Side-chain swaps in a nanobody against a YCII-related domain protein

The starting design is a 120-residue nanobody with no dependable predicted position on its target, a YCII-related domain-containing protein from Actinomycetes. Every structure and outcome here is computed, and none has been measured.

Target sequence: MRFMMTVNGGGAPADEQLYAEMGRFVEELTRAGVLLATGGLDRGTHVAASGGKLTLTDGPFTESKEVIVSFALIEVRSKEEAVELAGRFWKIVGDGEGDIRQVFGPDA

Starting nanobody: QLQLVETGGGLVKPGGSLRLSCVVSGFTFGVFYSAWVRQAPGKELEWVSDISDDGSYIYYADSVKGRFTISTDNAKNTLYLQMSSLKPEDTAVYYCARLVFLFLLNTWYWGQGTQVTVSS

This is the structural model for those sequences.
Amino acid sequence: MRFMMTVNGGGAPADEQLYAEMGRFVEELTRAGVLLATGGLDRGTHVAASGGKLTLTDGPFTESKEVIVSFALIEVRSKEEAVELAGRFWKIVGDGEGDIRQVFGPDA
Amino acid sequence: QLQLVETGGGLVKPGGSLRLSCVVSGFTFGVFYSAWVRQAPGKELEWVSDISDDGSYIYYADSVKGRFTISTDNAKNTLYLQMSSLKPEDTAVYYCARLVFLFLLNTWYWGQGTQVTVSS
């Protein structure tokens, strides 16, 4: 089963210990074949299509409370395993919030 | 811990210039984007400009294109905003913001802001 894990704003103050712990966690998940992709996201460009026209609006999106700042694409056996990995992540990071969403597709 | 300190704000007449600076300290790994964000009195936050860490990608809001220039000095861990042809509508608190990559966690870190006032 494949899941998209996202992080919203928040998290612990950045320091070298947090960077090193997160790096080890990522390496573990990558070697296990669990972490398929991860990255940081910029403020983004909003794209709206209407009547055959594209409207582009650069962020930040003024009314959005859910600013996604990072993602991880994971391959696990169950949603319970995805939640367990999220628990390990938040134990490293501390306070914050995010979402776990199942990915459905040709290879999922 | 990561610290962001803005300086260079002040009072300036219309048509004048200011250079804002933002010094980052405490933790400098994993900075991928840096931005200037402003808030005018009673207004929402406006993203003025941002720049990638290597300087290869730069964005300007339409309201400041041709008047403002974002740049970095990585040797000094400093972000700059050169503001020219200042207008009363540029009056705002200007915040430095840095996107820090911590692998699975990326987040924007914010400075305290510096006041820019453009008035006769």
């Amino acid at each position: 089963m494949r899941f998209m894990m996202t992080v919203n704003g928040g998290g612990a103050p950045a320091d070298e210990q947090l960077y090193a712990e997160m790096g080890r966690f990522v390496e573990e998940l990558t070697r296990a074949g669990v972490l398929l992709a991860t990255g940081g996201l910029d403020r983004g460009t909003h794209v709206a299509a209407s009547g055959g026209k594209l409207t582009l609006t650069d962020g930040p999106f003024t009314e959005s409370k859910e600013v996604i700042v990072s993602f991880a694409l994971i391959e696990v056996r169950s949603k319970e395993e995805a939640v367990e990995l999220a628990g390990r992540f938040w134990k490293i990071v501390g306070d914050g919030e995010g979402d776990i969403r199942q990915v459905f597709g040709p290879d999922a | 811990q990561l610290q962001l300190v803005e300086t260079g704000g002040g009072l300036v007449k219309p048509g004048g210039s200011l250079r804002l600076s933002c010094v980052v300290s405490g933790f400098t790994f994993g900075v991928f984007y840096s931005a200037w964000v402003r808030q005018a009195p009673g207004k929402e936050l406006e993203w003025v400009s941002d720049i990638s860490d290597d300087g290869s990608y730069i964005y300007y809001a339409d309201s400041v294109k041709g008047r403002f220039t974002i740049s970095t000095d990585n040797a000094k861990n400093t972000l700059y905003l050169q503001m020219s042809s200042l207008k009363p509508e540029d009056t705002a608190v200007y915040y430095c913001a840095r996107l820090v990559f911590l692998f699975l966690l990326n987040t924007w870190y914010w400075g305290q802001g510096t006041q820019v006032t453009v008035s006769s």

Numbering runs sequentially along each chain, without an antibody scheme. Each variant is made from, and compared with, the best design so far, called the incumbent. Swaps are always in the nanobody.

The first variant combines Leu99→Ile, Leu102→Gly and Thr107→Ser in CDR3, where no contacts can yet be assigned. The calculation disfavors it. It finds no settled position either, so there are no contacts to explain why.

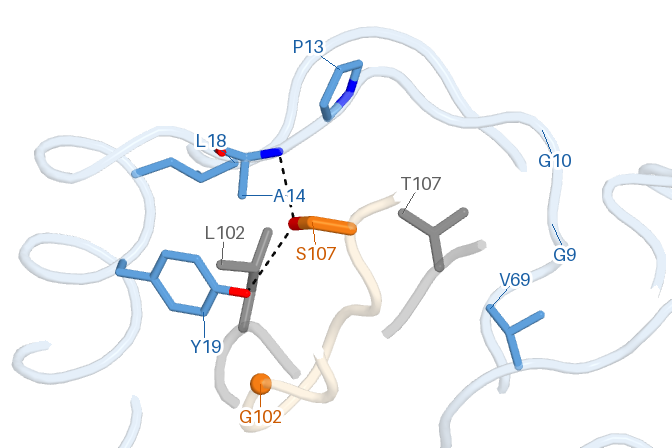
Leu102→Gly and Thr107→Ser near target Pro13, Ala14 and Tyr19, with old side chains gray, new ones orange and target residues blue. Only one of the repeated predictions is pictured each time, with dashes for its possible hydrogen bonds; the description keeps to bonds found in a majority of the models.

Leu105→Lys puts a charge on a hydrophobic stretch of CDR3 whose partners are undefined. The modelled interface deteriorates. Placement remains uncertain, so a need for nonpolar character here is only a guess.

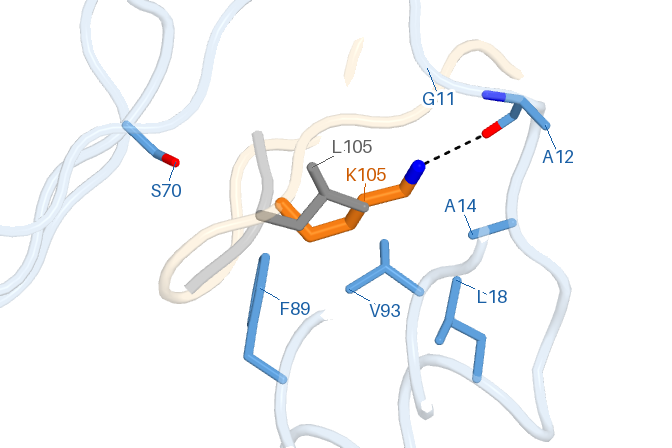
Leu105→Lys near target Leu18, Phe89 and Val93.

Tyr109→Ile replaces an aromatic residue late in CDR3, also without assigned partners, with a branched aliphatic one. This too is disfavored, and there is no reliable pose to interpret.

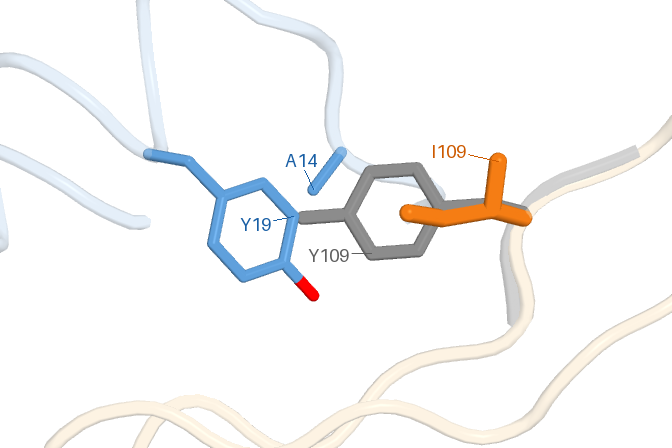
Tyr109→Ile near target Ala14 and Tyr19, with the old binder overlaid on the new pose.

Next come Phe29→Tyr in CDR1 and Thr107→Ser and Trp108→Thr in CDR3, again with no prior contacts to go on. The modelled interface improves, and this becomes the incumbent. A defined pose appears: Tyr29 rests against target Glu16 and Tyr19, and Thr108 hydrogen-bonds to target Glu63. Ser107 touches target Pro13 and hydrogen-bonds to the target's Tyr19 and Ala14 backbone. Small hydroxyl side chains plausibly suit these polar partners, but no single swap can take the credit.

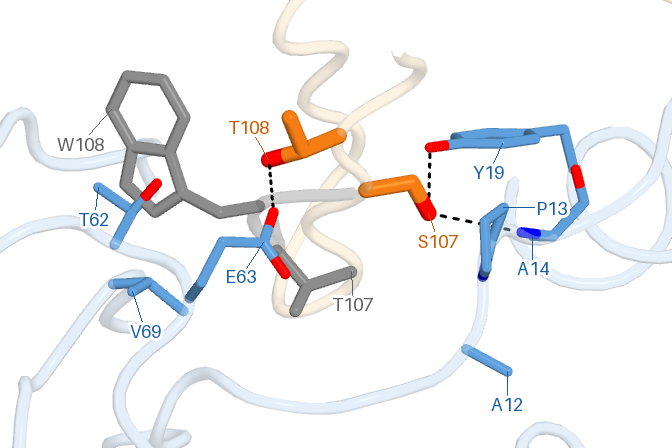
Thr107→Ser and Trp108→Thr with target Pro13, Ala14, Tyr19 and Glu63.

Phe101→Asn changes a CDR3 ring lying against target Gly40 into a small amide. The calculation favors it, and the swap is kept. Asn101 contacts target Gly39 and Gly40 and hydrogen-bonds to the latter's backbone. Nanobody Phe32 also reaches that glycine, while Tyr29 loses target Glu16 and Trp47 loses target Arg43. Glycines leave a strand's backbone accessible, which may suit a compact polar neighbor.

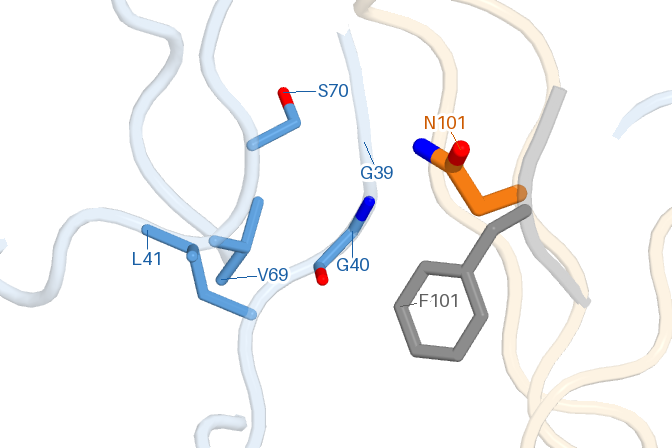
Phe101→Asn beside target Gly39, Gly40 and Leu41.

Gly30→Val adds a side chain at a CDR1 position with no persistent target contact. The modelled interface is essentially unchanged, and the incumbent stays. Valine finds no partner either, which probably explains the indifference.

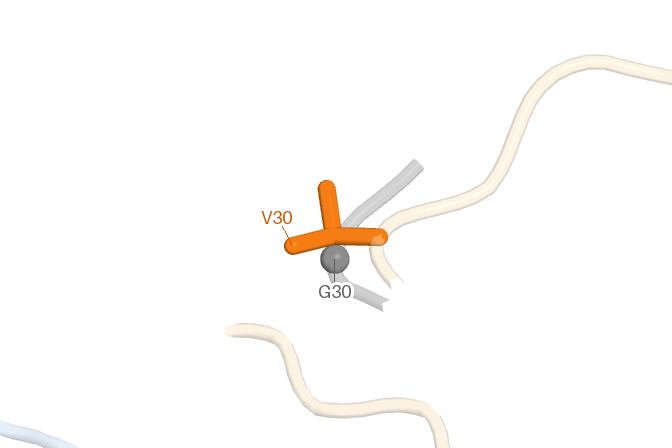
Gly30→Val, with no target residue close enough to draw.

Phe32→Tyr, Asp50→Gln and Ser107→Trp span all three CDRs. Phe32 touches target Gly40, Asp50 forms a salt bridge with target Arg43 and touches target Phe61, and Ser107 bonds to target Ala14 and Tyr19. The modelled interface deteriorates sharply. The nanobody no longer has a reliable position. Losing the charge or crowding the serine's site could be responsible, but the effects cannot be separated.

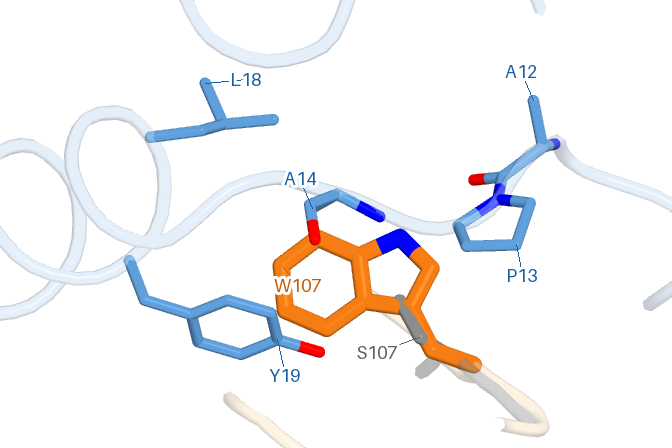
Ser107→Trp near target Pro13, Ala14 and Tyr19, with the variant overlaid on the earlier pose.

Leu99→Lys alters a CDR3 residue that leans on target Phe61. This one is favored and carried forward. Lysine keeps that contact while adding hydrogen bonds to the side chain and backbone of target Thr62 and a salt bridge to target Glu63. Its hydrocarbon stem seems to stand in for leucine while its charged tip reaches polar partners. Elsewhere, nanobody Tyr57 meets target Arg43 and Ser107 engages target Tyr19 more fully, though Asn101 loses its hydrogen bond.

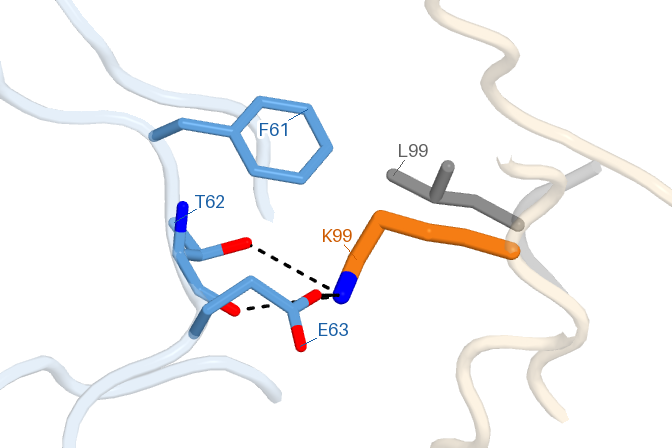
Leu99→Lys with target Phe61, Thr62 and Glu63.

Tyr59→Trp in CDR2 is paired with Lys99→Gln and Ser107→Ile. Tyr59 lies against target Arg43 and Asp58, and the other two make the polar contacts just described. The calculation disfavors the set. Trp59 keeps the same partners, but Gln99 has no lasting contact, and Ile107 touches target Ala14 and Tyr19 without hydrogen bonds. The missing polar links are a likely cost.

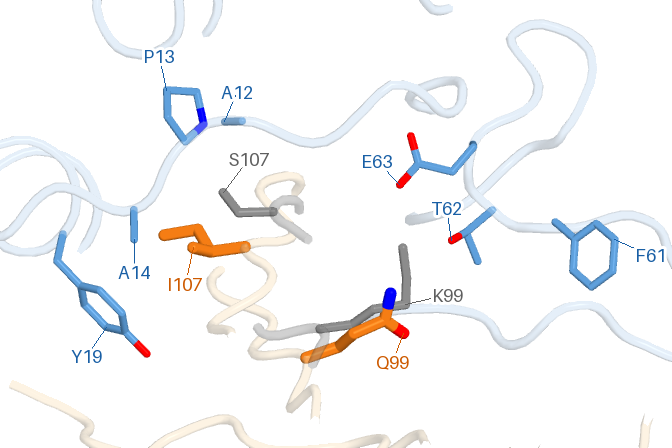
Ser107→Ile and Lys99→Gln with target Ala14, Tyr19, Phe61 and Glu63.

Asp50→Phe, on its own, replaces the CDR2 partner of target Arg43 with an aromatic ring. A large deterioration of the modelled interface follows. Phe50 still touches target Phe61, but the salt bridge is gone, as are the contacts of Tyr57 with target Arg43 and Tyr59 with target Asp58. The charge pair probably organizes this patch, and new contacts in CDR3 do not compensate.

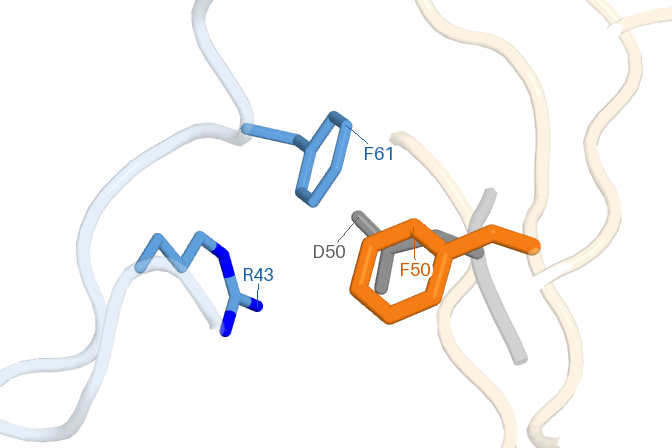
Asp50→Phe with target Arg43 and Phe61.

Leu104→Phe enlarges a CDR3 residue nestled among target Met5, Val7, Ser70, Phe71, Ala72 and Phe89, with its backbone bonded to that serine. The variant is strongly disfavored. No dependable pose survives, suggesting that the pocket accepts a branched leucine but cannot fit a rigid ring.

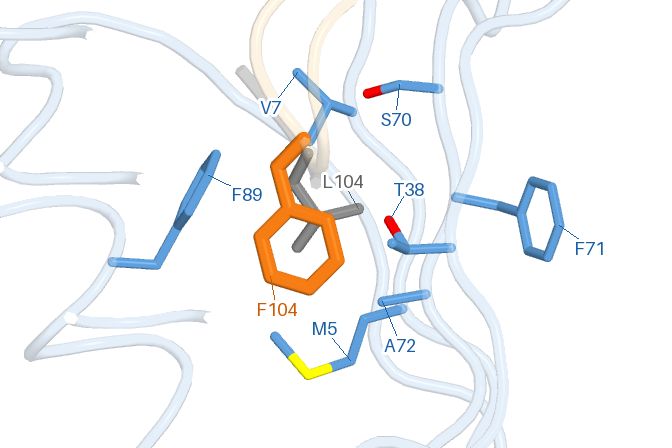
Leu104→Phe among target Met5, Val7, Ser70, Ala72 and Phe89.

Another variant joins Ser52→Asn in CDR2 with Leu102→Gly and Leu105→Pro. Ser52 has no steady partner, but both leucines touch target Tyr19 and Met22, and Leu105 also reaches target Ala14, Leu18 and Val93. The modelled interface deteriorates greatly, and the placement becomes uncertain. Glycine removes nonpolar surface and proline restricts the backbone, so either could upset CDR3, though neither is tested alone.

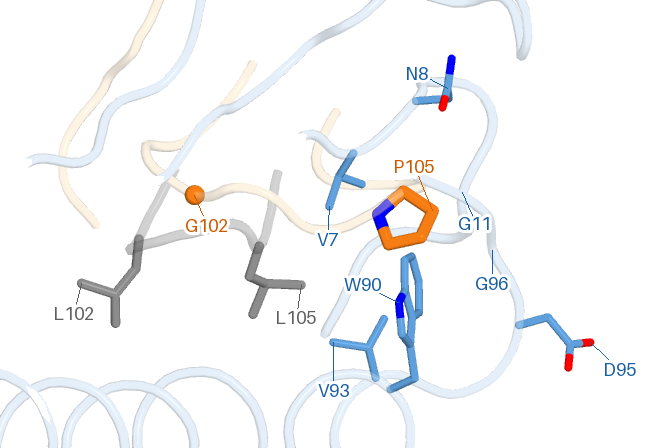
Leu105→Pro and Leu102→Gly overlaid on the earlier pose, with target Val7, Trp90 and Val93.

Phe27→Val and Phe32→Leu in CDR1 accompany Asp50→Tyr and Tyr59→His in CDR2. On the target, the old residues respectively contact Glu16 and Tyr19; Gly40; Arg43 and Phe61; and Arg43 and Asp58. The combination is disfavored. Val27 keeps only target Glu16, Leu32 retains target Gly40, and Tyr50 retains target Phe61 without the salt bridge. His59 hydrogen-bonds to target Arg43, which might partly offset the lost charge pair.

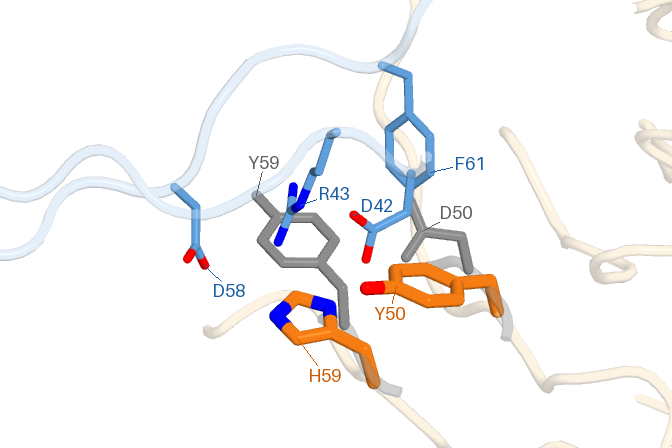
Asp50→Tyr and Tyr59→His with target Arg43, Asp58 and Phe61.

Thr108→Tyr enlarges the CDR3 residue that touches and hydrogen-bonds to target Glu63. The calculation disfavors it heavily. Tyr108 only grazes target Ala14. Nanobody Tyr33 and Ala35 leave target Phe61, while nanobody Leu2 and Thr28 meet target Tyr19, suggesting that the bulky ring shifts the whole binder.

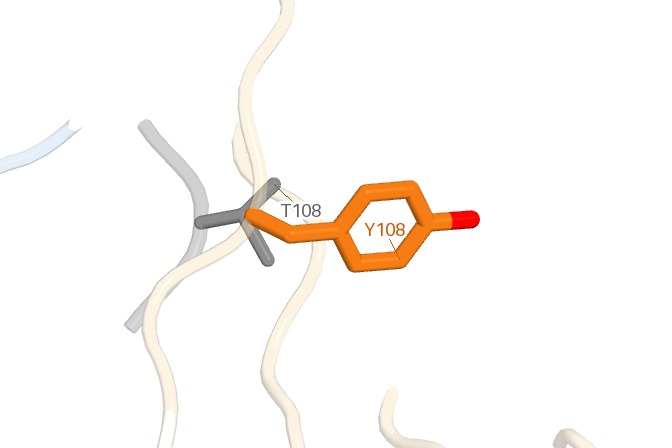
Thr108→Tyr, with the old binder overlaid on the new pose and no target residue near enough to draw.

Gly30→Val, Phe32→Tyr, Tyr57→Ser and Leu105→Met arrive together. Gly30 has no regular partner, Phe32 touches target Gly40, Tyr57 in CDR2 touches target Arg43, and Leu105 sits by target Leu18, Tyr19 and Met22. The modelled interface improves, and all four swaps enter the incumbent. Tyr32 adds contact with target Leu41 and a hydrogen bond to its backbone, and flexible Met105 keeps leucine's partners while reaching target Phe89. Val30 remains free, and Ser57 merely brushes target Asp42. The gains at 32 and 105 are plausible causes, but neither is isolated.

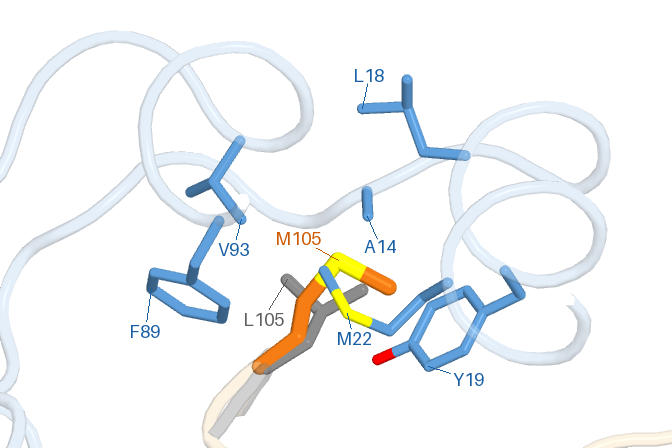
Leu105→Met among target Leu18, Tyr19, Met22, Phe89 and Val93.

Val31→Ile lengthens a CDR1 side chain that makes no sustained target contact. The calculation is about neutral, so valine stays. Isoleucine likewise finds nothing to hold.

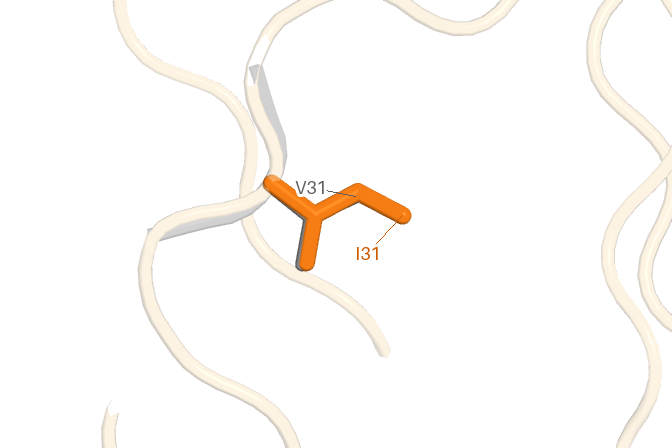
Val31→Ile, with no target residue within drawing range.

Asn101→Phe restores the starting residue where asparagine now simply rests on target Gly40. The modelled interface deteriorates markedly. The ring touches more of the target (Thr38, Gly39, Gly40 and Ser70), but nanobody Phe103 loses its backbone hydrogen bond to target Thr38. Asparagine is preferred in both directions, even without its own hydrogen bond, so its smaller size may be what lets the loop seat.

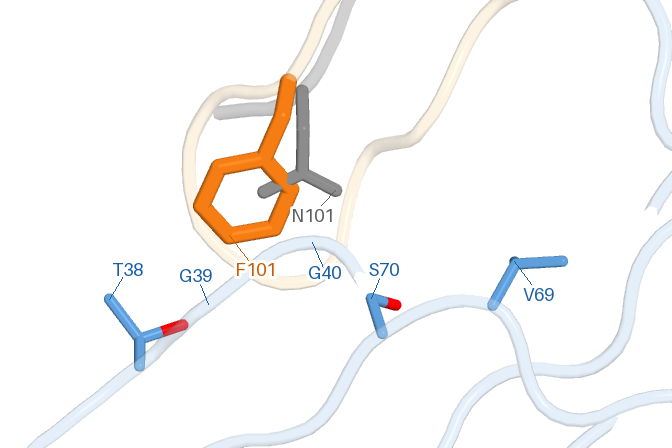
Asn101→Phe with target Thr38, Gly39, Gly40 and Ser70.

Phe103→Val shrinks a CDR3 residue surrounded by target Met22, Phe25, Val26, Leu29, Leu35, Thr38, Ala72 and Phe89. It is disfavored by a wide margin. The pose becomes unreliable, probably because valine is too short to fill this hydrophobic cavity between helices and strands.

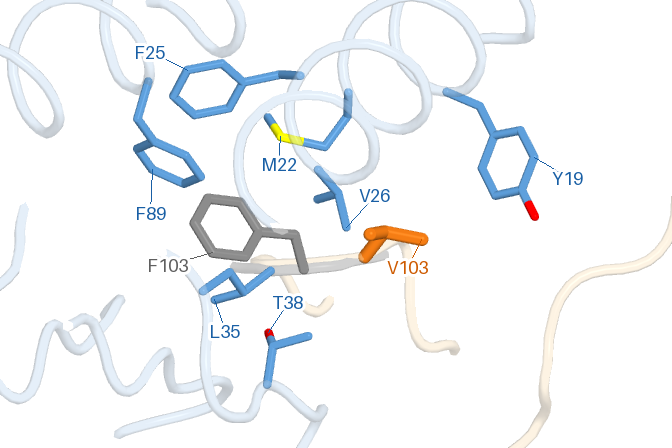
Phe103→Val among target Met22, Phe25, Val26, Leu35 and Phe89.

The best design overall carries Phe29→Tyr, Gly30→Val, Phe32→Tyr, Tyr57→Ser, Leu99→Lys, Phe101→Asn, Leu105→Met, Thr107→Ser and Trp108→Thr. The calculation favors it far above the start, although its predicted interface is only moderately certain.

Its sequence: QLQLVETGGGLVKPGGSLRLSCVVSGFTYVVYYSAWVRQAPGKELEWVSDISDDGSSIYYADSVKGRFTISTDNAKNTLYLQMSSLKPEDTAVYYCARKVNLFLMNSTYWGQGTQVTVSS

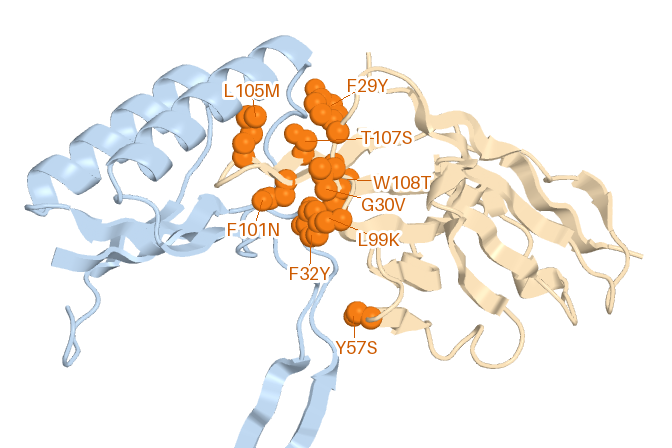
The whole final complex, with the target pale blue, the binder pale orange and side chains that differ from the start as orange spheres.

Against this target, the predictions favor a hydrophobic CDR3 tip lodged between helices and strands: a large aromatic at 103, leucine at 104, and nonpolar chains such as Leu102 and Met105 alongside. Around it they favor small polar residues at 101, 107 and 108. A second patch pairs Asp50 with target Arg43 and Lys99 with target Phe61 and Thr62, while Tyr32 bonds to the backbone of target Leu41. The links from Lys99 and Thr108 to target Glu63 are absent from the final model, so they look less dependable.

The predictions argue against removing the charge at 50, shrinking 103, or putting aromatic rings at 101, 104 or 108. Bulk at 107, glycine at 102 and proline at 105 also look risky, though they appear only in combinations. Positions 30 and 31 make little difference with the swaps tried.